The starting design is a helical minibinder of 94 residues that lays two of its helices against an aspartate aminotransferase family protein from Pseudomonadota.

Target sequence: MEVYQEEGLFQRASELAPILESELQTIKGSQYVIDIRNFGMLGAIELEPIEGKPTARALSVFRECYSRGVLVRTTGDTVALCPPLIASEEQVKTAVQTLKESIAAID

Starting binder sequence: SPEENELLIQEVLQDFFSRMFTRFERHAAEIRRRHAGDRARAKELILRASVIIIAHEARLQAYLRKNIPKMSREQAYAAAEEMRDLAVAAMARQ

Predicted starting complex, target first:
């Protein structure tokens, strides 16, 4: 991986990260959501765990997003969204909206 | 089968991400401490670190898609471990 490619990816990330951050804030107030964090191009939504069933709530959100065509990652009861760096601004907005709707849809 | 290959690819990418996220959170905390007087610089370095993780995950995905019909589960996880080591080294050079 060459330095030129890394700087081009960084430039793209600098354009998308503010959009990701702004869109993630629209998830505030959704059921089970106890924290929203953003680290550059990584968005993270922490979910209230189901007692005795660690990871289960995040996995439910993952499955719902997947059924709607959006791939998220999980770690513990945190759902992470990492848009590909070639995504358009609209694709980032759609991915976050789909995540929000998926959170609303789980039991 | 193509479905089984896709499931293994996603399983391995999920493992890569989960392990990298923990390291990334520690790295971000270190960046903030080292640059407590320069929030813009800390934000830039954290953004660069996030790009490193995403780029290495994309490289791992491409490698897995090319090779997985002929890889064991153990070989796929070893590739993820190697890619994680490369990403860690790249973050350390910040």
């Amino acid at each position: 991986m060459e330095v030129y490619q890394e700087e081009g990816l960084f430039q793209r990330a600098s354009e998308l990260a503010p959009i990701l951050e702004s869109e993630l804030q629209t998830i505030k107030g959704s059921q089970y959501v106890i924290d929203i964090r953003n680290f550059g191009m990584l968005g993270a939504i922490e979910l209230e765990p189901i007692e005795g069933k660690p990871t289960a709530r995040a996995l439910s959100v993952f499955r719902e997003c997947y059924s709607r065509g959006v791939l998220v990652r999980t770690t513990g009861d945190t759902v992470a969204l990492c848009p590909p760096l070639i995504a358009s601004e609209e694709q980032v907005k759609t991915a976050v909206q789909t995540l929000k709707e998926s959170i609303a849809a789980i039991d | 089968s193509p479905e089984e290959n896709e499931l293994l690819i996603q399983e391995v990418l999920q493992d890569f991400f989960s392990r990298m996220f923990t390291r990334f959170e520690r790295h971000a905390a270190e960046i903030r401490r080292r640059h407590a007087g320069d929030r813009a610089r800390a934000k830039e370095l954290i953004l660069r670190a996030s790009v490193i993780i995403i780029a290495h995950e994309a490289r791992l995905q491409a490698y897995l898609r090319k090779n997985i019909p002929k890889m064991s589960r153990e070989q796929a996880y070893a590739a993820a471990e190697e890619m994680r080591d490369l990403a860690v080294a790249a973050m350390a050079r910040q």

Binder helix 1 crosses the strands bearing target R37, F39 and R73 to T75. Helix 2 covers the loop at target G40 and M41 and reaches the helix bearing target F10. Residues belong to the binder unless labelled as the target's. All structures and outcomes here are computational predictions, not measurements. Each variant is built on and compared with the baseline, the best design up to that point.

E25S shortens a helix 1 glutamate that forms a salt bridge with target R37. The variant is about level with the baseline in silico and is not kept. S25 has no stable target contact, while target L42 gains F17 and F21 as partners and loses I54. The salt bridge appears dispensable.

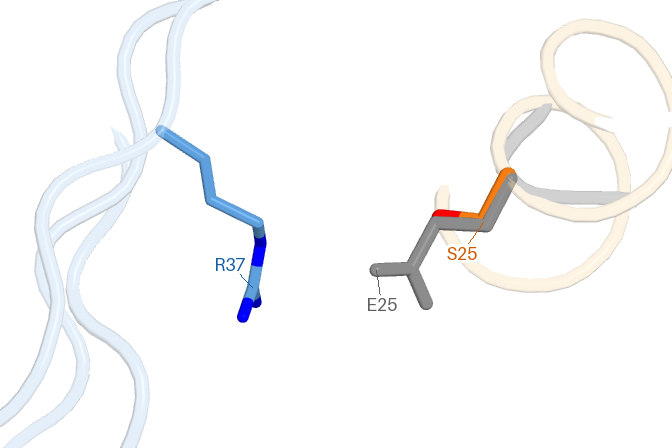
E25S beside target R37, with the old side chain in gray, the new one in orange and the target in blue. Each close-up shows one of several predicted models, with close polar atoms joined by dashes; the text goes by what most predictions agree on, which may be fewer bonds.

F24L+R48W+S50M+V51M alters both helices. F24 rests on target F39 and L42, R48 pairs with target E7 and touches F10, S50 fits against target G40 and M41 with a hydrogen bond to the latter's backbone, and V51 meets target L9 and L85. The combination underperforms in silico and is dropped. L24 retains only target F39, and W48 only target F10. M50 spreads over target G40 to L42 without the hydrogen bond, and M51 trades target L85 for F10. Losing a small polar residue against the loop may be costly, but no replacement is isolated.

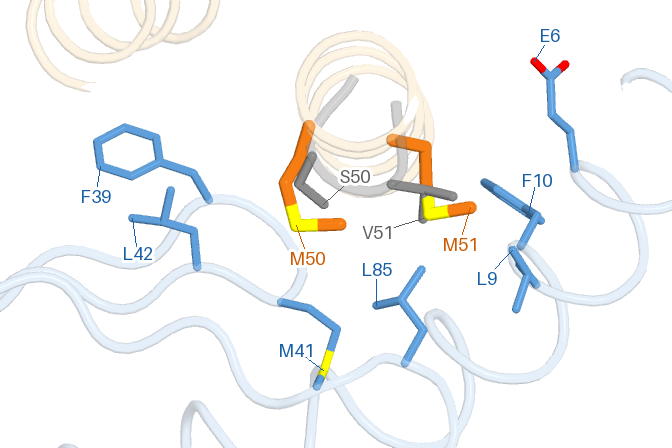
S50M and V51M among target L9, F10, M41, L42 and L85.

L47Y replaces a helix 2 leucine nestled among target F10, A13, S14 and G40. In silico, tyrosine underperforms, so leucine stays. Y47 reaches target A17 but leaves A13 and S14, and neighbouring S50 shifts its packing from target G40 and M41 to L42. The longer, flat side chain probably fits this hollow less well.

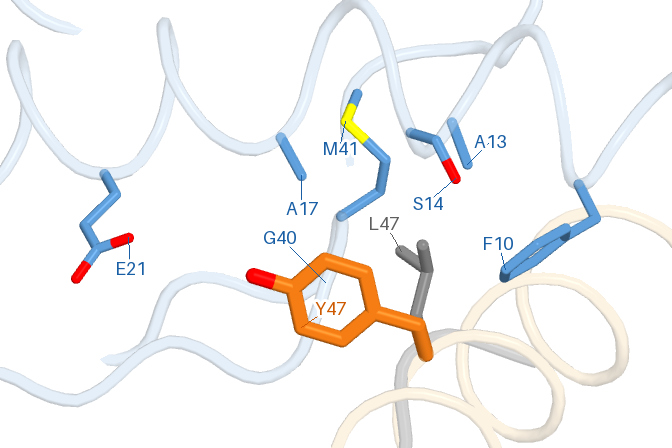
L47Y with target F10, A13, S14, A17 and G40.

E44K reverses the charge of a helix 2 residue lying against target F10. The result is essentially unchanged in silico, and the baseline stands. K44 touches the same ring, suggesting that the contact uses the aliphatic stem common to both side chains.

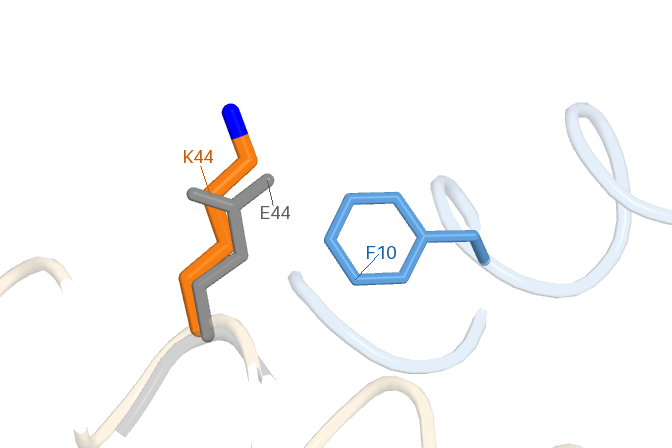
E44K next to target F10.

Q14N removes one methylene from a helix 1 residue that contacts target R73 and T74 and hydrogen bonds to the T74 backbone. This variant outperforms the baseline in silico and takes its place. N14 keeps the hydrogen bond and the contact with target R73 but no longer packs against T74; elsewhere, R32 loses its packing with target F39. The shorter amide may make the same bond with less conformational freedom, although the contacts alone do not explain the gain.

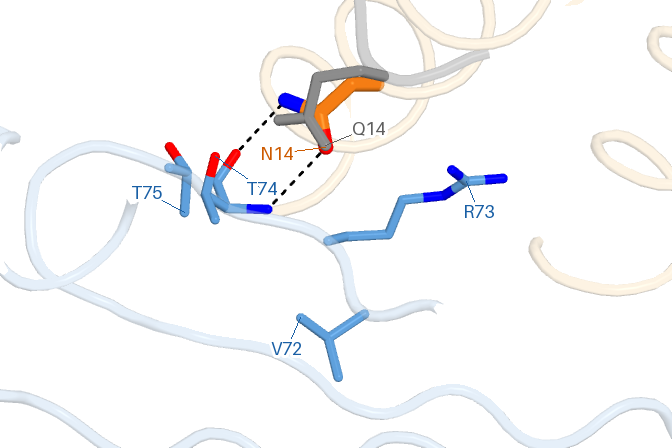
Q14N alongside target V72, R73, T74 and T75.

A40G removes a helix 2 methyl group that has no stable contact with the target. It roughly matches the N14 baseline in silico and is not adopted. G40 is likewise out of contact, and new packing of F21 and R32 against target F39 brings no evident benefit.

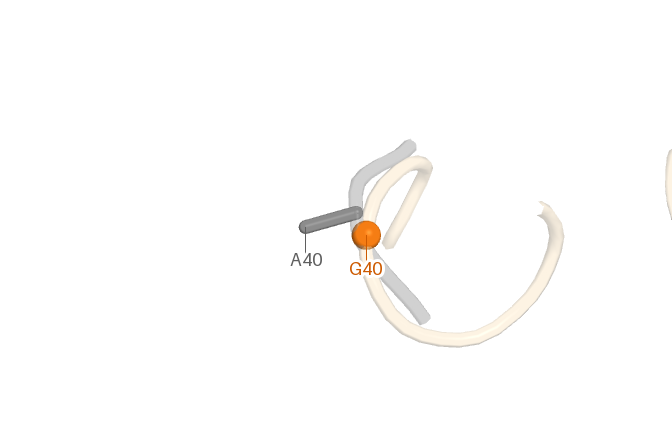
A40G, with no target residue near enough to draw.

In N14F+A28M+E44H+I54L, the outgoing N14 touches target R73 and bonds to the T74 backbone, A28 grazes target F39, E44 lies on target F10, and I54 sits among target M41, L42 and L85. The variant underperforms by a wide margin in silico and is discarded. F14 touches target T74 without the hydrogen bond, and Q10 loses its bond to target R73. H44 disengages, whereas M28 settles on target F39 and L54 adds target C82. The two lost hydrogen bonds are a plausible cause, though the four replacements cannot be separated.

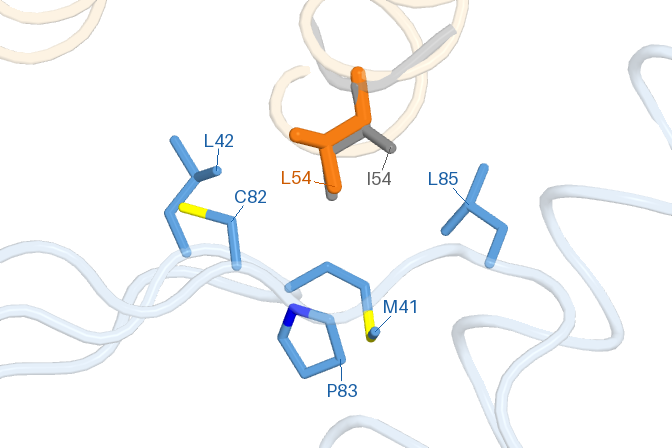
I54L surrounded by target M41, L42, C82, P83 and L85.

Q10Y+A28I+I46Y+I54W enlarges four side chains. On helix 1, Q10 touches target L71 and hydrogen bonds to R73, and A28 skims target F39. On helix 2, I46 leans on target F39, and I54 on target M41, L42 and L85. Together the replacements underperform in silico, and none is retained. Y10 keeps only target L71, and I28 engages target F39 as Y46 nearly leaves it. W54 turns from target M41 and L42 toward L9, C82 and P84, while keeping L85. The aromatic rings may be too bulky to reproduce the original fit.

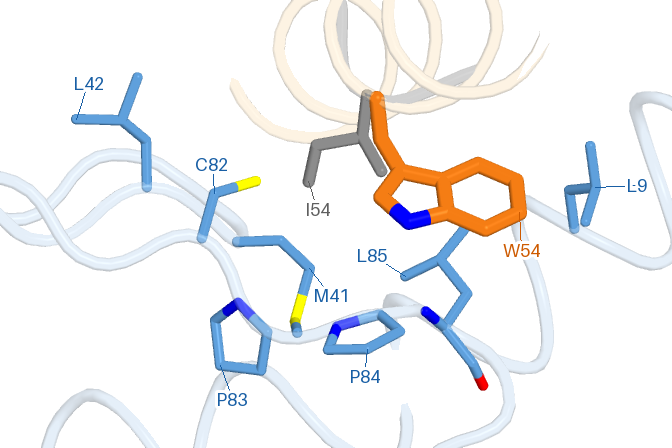
I54W with target L9, M41, L42, C82, P84 and L85.

N14Q+S18A+L47A+E57Q restores the glutamine at position 14, where asparagine engages target R73 and T74. It also replaces S18, hydrogen bonded to target T75; L47, seated among target F10, A13, S14 and G40; and E57, in a salt bridge with target R73. This set underperforms in silico, leaving the baseline in place. Q14 still bonds to the backbone of target T74 and Q57 hydrogen bonds to target R73, but A18 and A47 only brush the target. Undoing Q14N and vacating the leucine's hollow are both likely contributors.

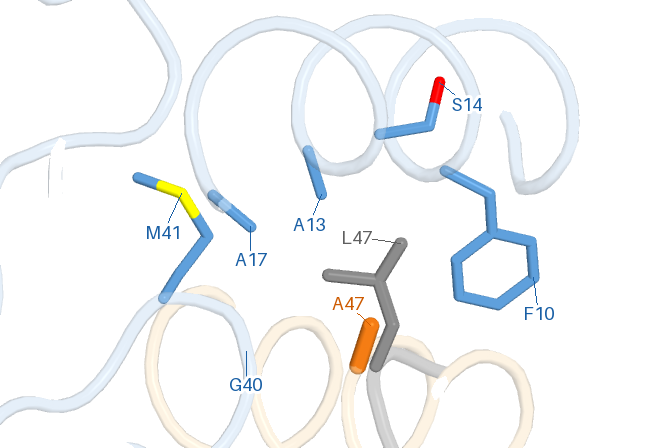
L47A facing target F10, A13, S14 and G40.

Q10Y+S18Y+R32Y+R48W puts aromatic rings at four polar positions. In the baseline, Q10 bonds to target R73 and touches L71, S18 bonds to target T75, R32 grazes target N38 and F39, and R48 engages target E7 and F10. In silico the variant underperforms severely and is set aside. Y10 meets target F62 and L71 and bonds to the V72 backbone instead. Y18 lies on target T75, which F21 no longer packs against, Y32 has no lasting contact, and W48 keeps only target F10. The new contacts apparently fail to offset the added bulk or the lost polar pairings.

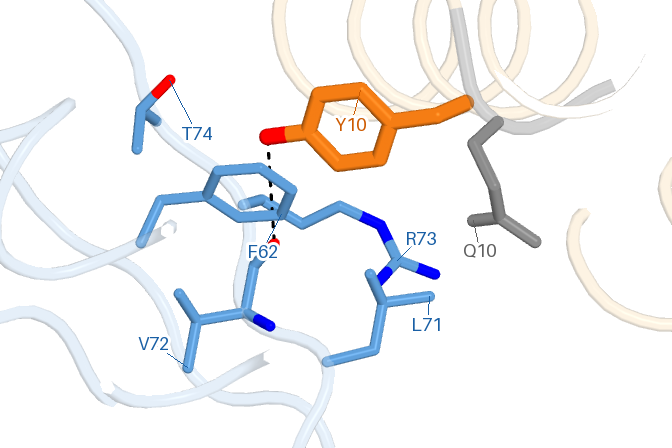
Q10Y near target F62, L71, V72 and R73.

Q10I+S50V+I54P+E57Y replaces two polar partners of target R73, Q10 and E57, along with S50, bonded to the backbone of target M41, and I54, packed against target M41, L42 and L85. It greatly underperforms in silico and is not carried forward. The binder cannot be placed reliably on the target, so no new contacts can be described. Proline lacks a backbone amide hydrogen and may disrupt helix 2, while the other replacements could add to the damage.

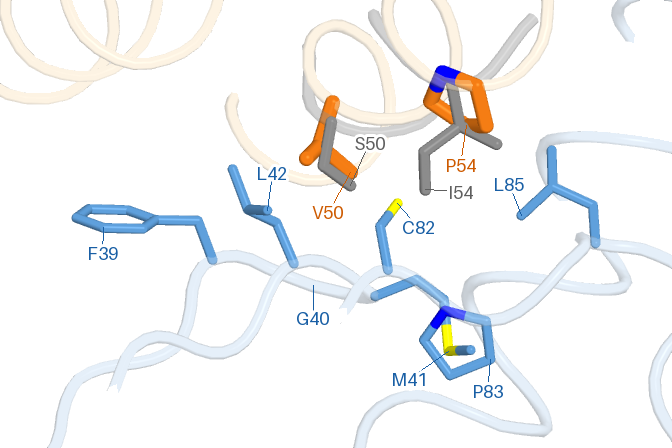
S50V and I54P with target G40, M41, L42, C82 and L85.

S18A+F24L+E57M+A92K spans all three helices. S18 hydrogen bonds to target T75, F24 covers target F39 and L42, E57 pairs with target R73, and A92 on helix 3 has no stable target contact. The combination outperforms the baseline in silico, and all four replacements are carried forward with N14. A18 only skims target T74 and T75, L24 keeps both partners, M57 rests on target C82, and K92 stays out of contact. F21 also gains target F39. Nonpolar packing may more than repay the two lost polar interactions, but no single replacement can be credited, and S18A and F24L each also occur in a variant that underperforms.

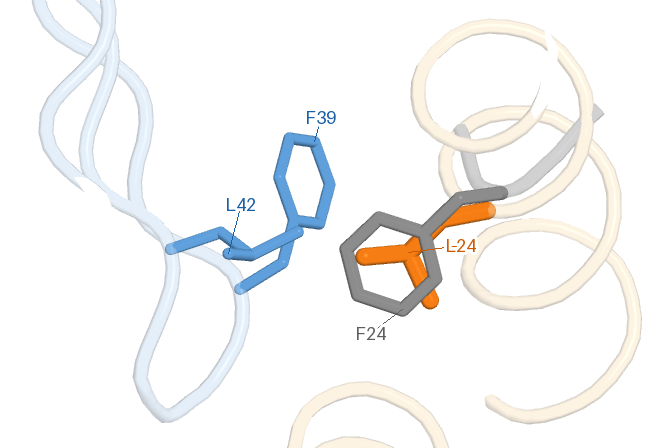
F24L against target F39 and L42.

R48K exchanges one basic residue for another on helix 2, where arginine forms a salt bridge with target E7 and lies over F10. It performs on a par with the new baseline in silico, so arginine remains. K48 keeps the contact with target F10 but not the salt bridge, implying that this charge pair contributes little.

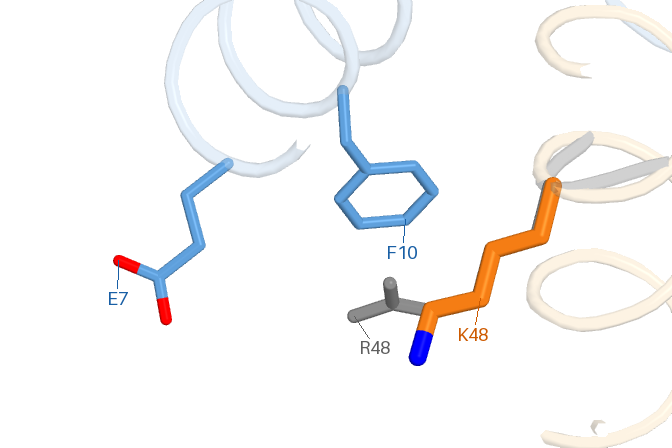
R48K beside target E7 and F10.

L13I+E44R+I46P+V51A changes two marginal contacts, L13 near target R73 and E44 near target F10, and two closer ones, I46 on target F39 and V51 on target L85. The variant underperforms in silico and is dropped. I13 now packs against target R73 and A51 against target F10, but R44 makes no stable contact and P46 scarcely reaches target F39. New interactions elsewhere, including a salt bridge from R93 to target E6, suggest a shifted fit. Helix strain from proline and reduced hydrophobic packing are possible causes.

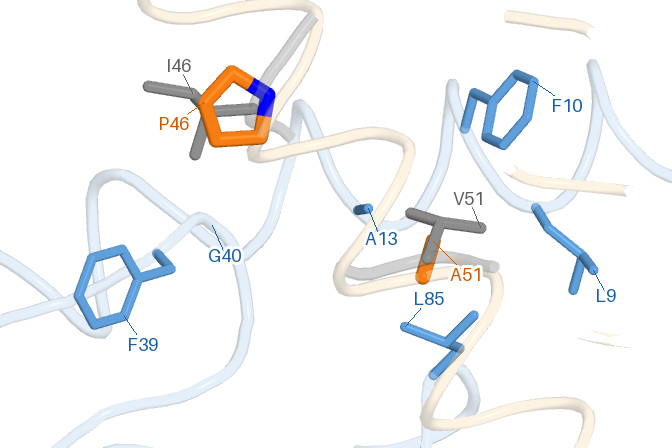
V51A and I46P with target L9, F10, F39 and L85.

A40G is applied to the current baseline, in which A40 still lacks a stable target contact. There is no appreciable change in silico, and alanine is retained. Glycine adds no contact, consistent with a position outside the interface.

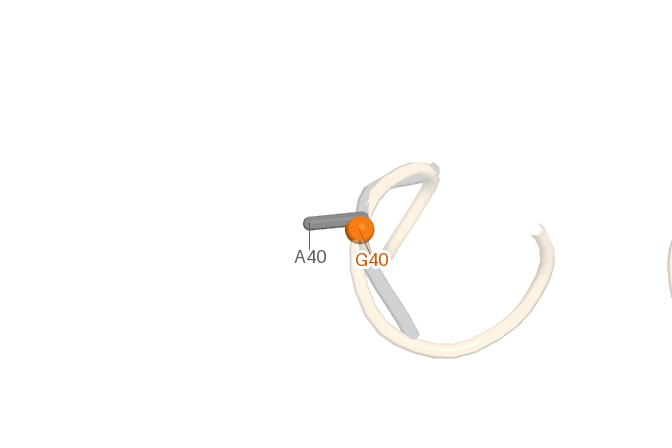
A40G, with no target residue within drawing distance.

L24M puts an unbranched side chain in place of the helix 1 leucine on target F39 and L42. The two are comparable in silico, so leucine stays. M24 touches the same pair, although F17 loses target L42. The site seems to accept several hydrophobic shapes.

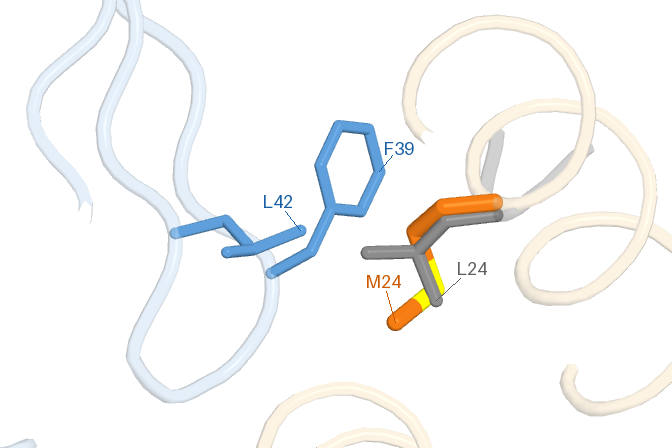
L24M next to target F39 and L42.

The best design overall is Q14N+S18A+F24L+E57M+A92K, which outperforms the starting design in silico and has a confidently predicted interface.

Final binder sequence: SPEENELLIQEVLNDFFARMFTRLERHAAEIRRRHAGDRARAKELILRASVIIIAHMARLQAYLRKNIPKMSREQAYAAAEEMRDLAVAAMKRQ

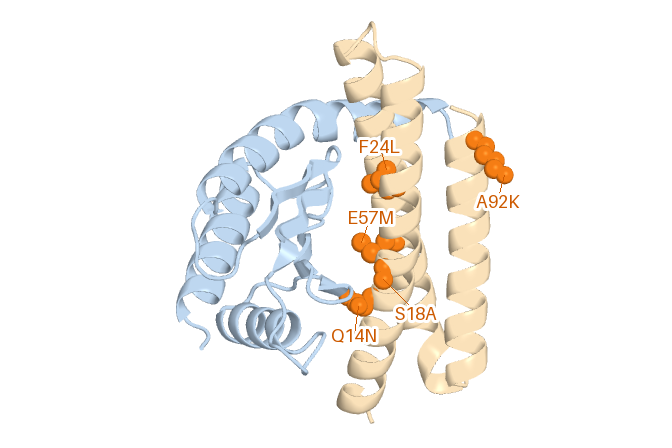
The whole final complex, with the target in pale blue, the binder in pale orange and side chains that differ from the start as orange spheres.

For this target, the predictions favor a hydrophobic face across two helices, supported by a few well-placed hydrogen bonds. On helix 1, aromatic F17 covers target L42, R73, A80 and C82, while F21 and a nonpolar residue at 24 meet target F39. On helix 2, aliphatic I46, L47, V51, I53, I54 and M57 cover the surface formed by target F10, F39 to L42, C82 and L85. Single replacements give the clearest preferences: leucine over tyrosine at 47, and asparagine over glutamine at 14, facing the backbone of target T74. An amide at 10 for target R73 and serine at 50 for the backbone of target M41 also appear worth keeping, although that evidence comes from combined replacements.

Charge seems less important at 25, 44 and 48, where a lost salt bridge or a charge reversal leaves the prediction about the same. The predictions disfavor combinations that introduce proline into helix 2, shrink L47 or V51 to alanine, or put large aromatic rings in place of the polar and branched aliphatic residues of the interface.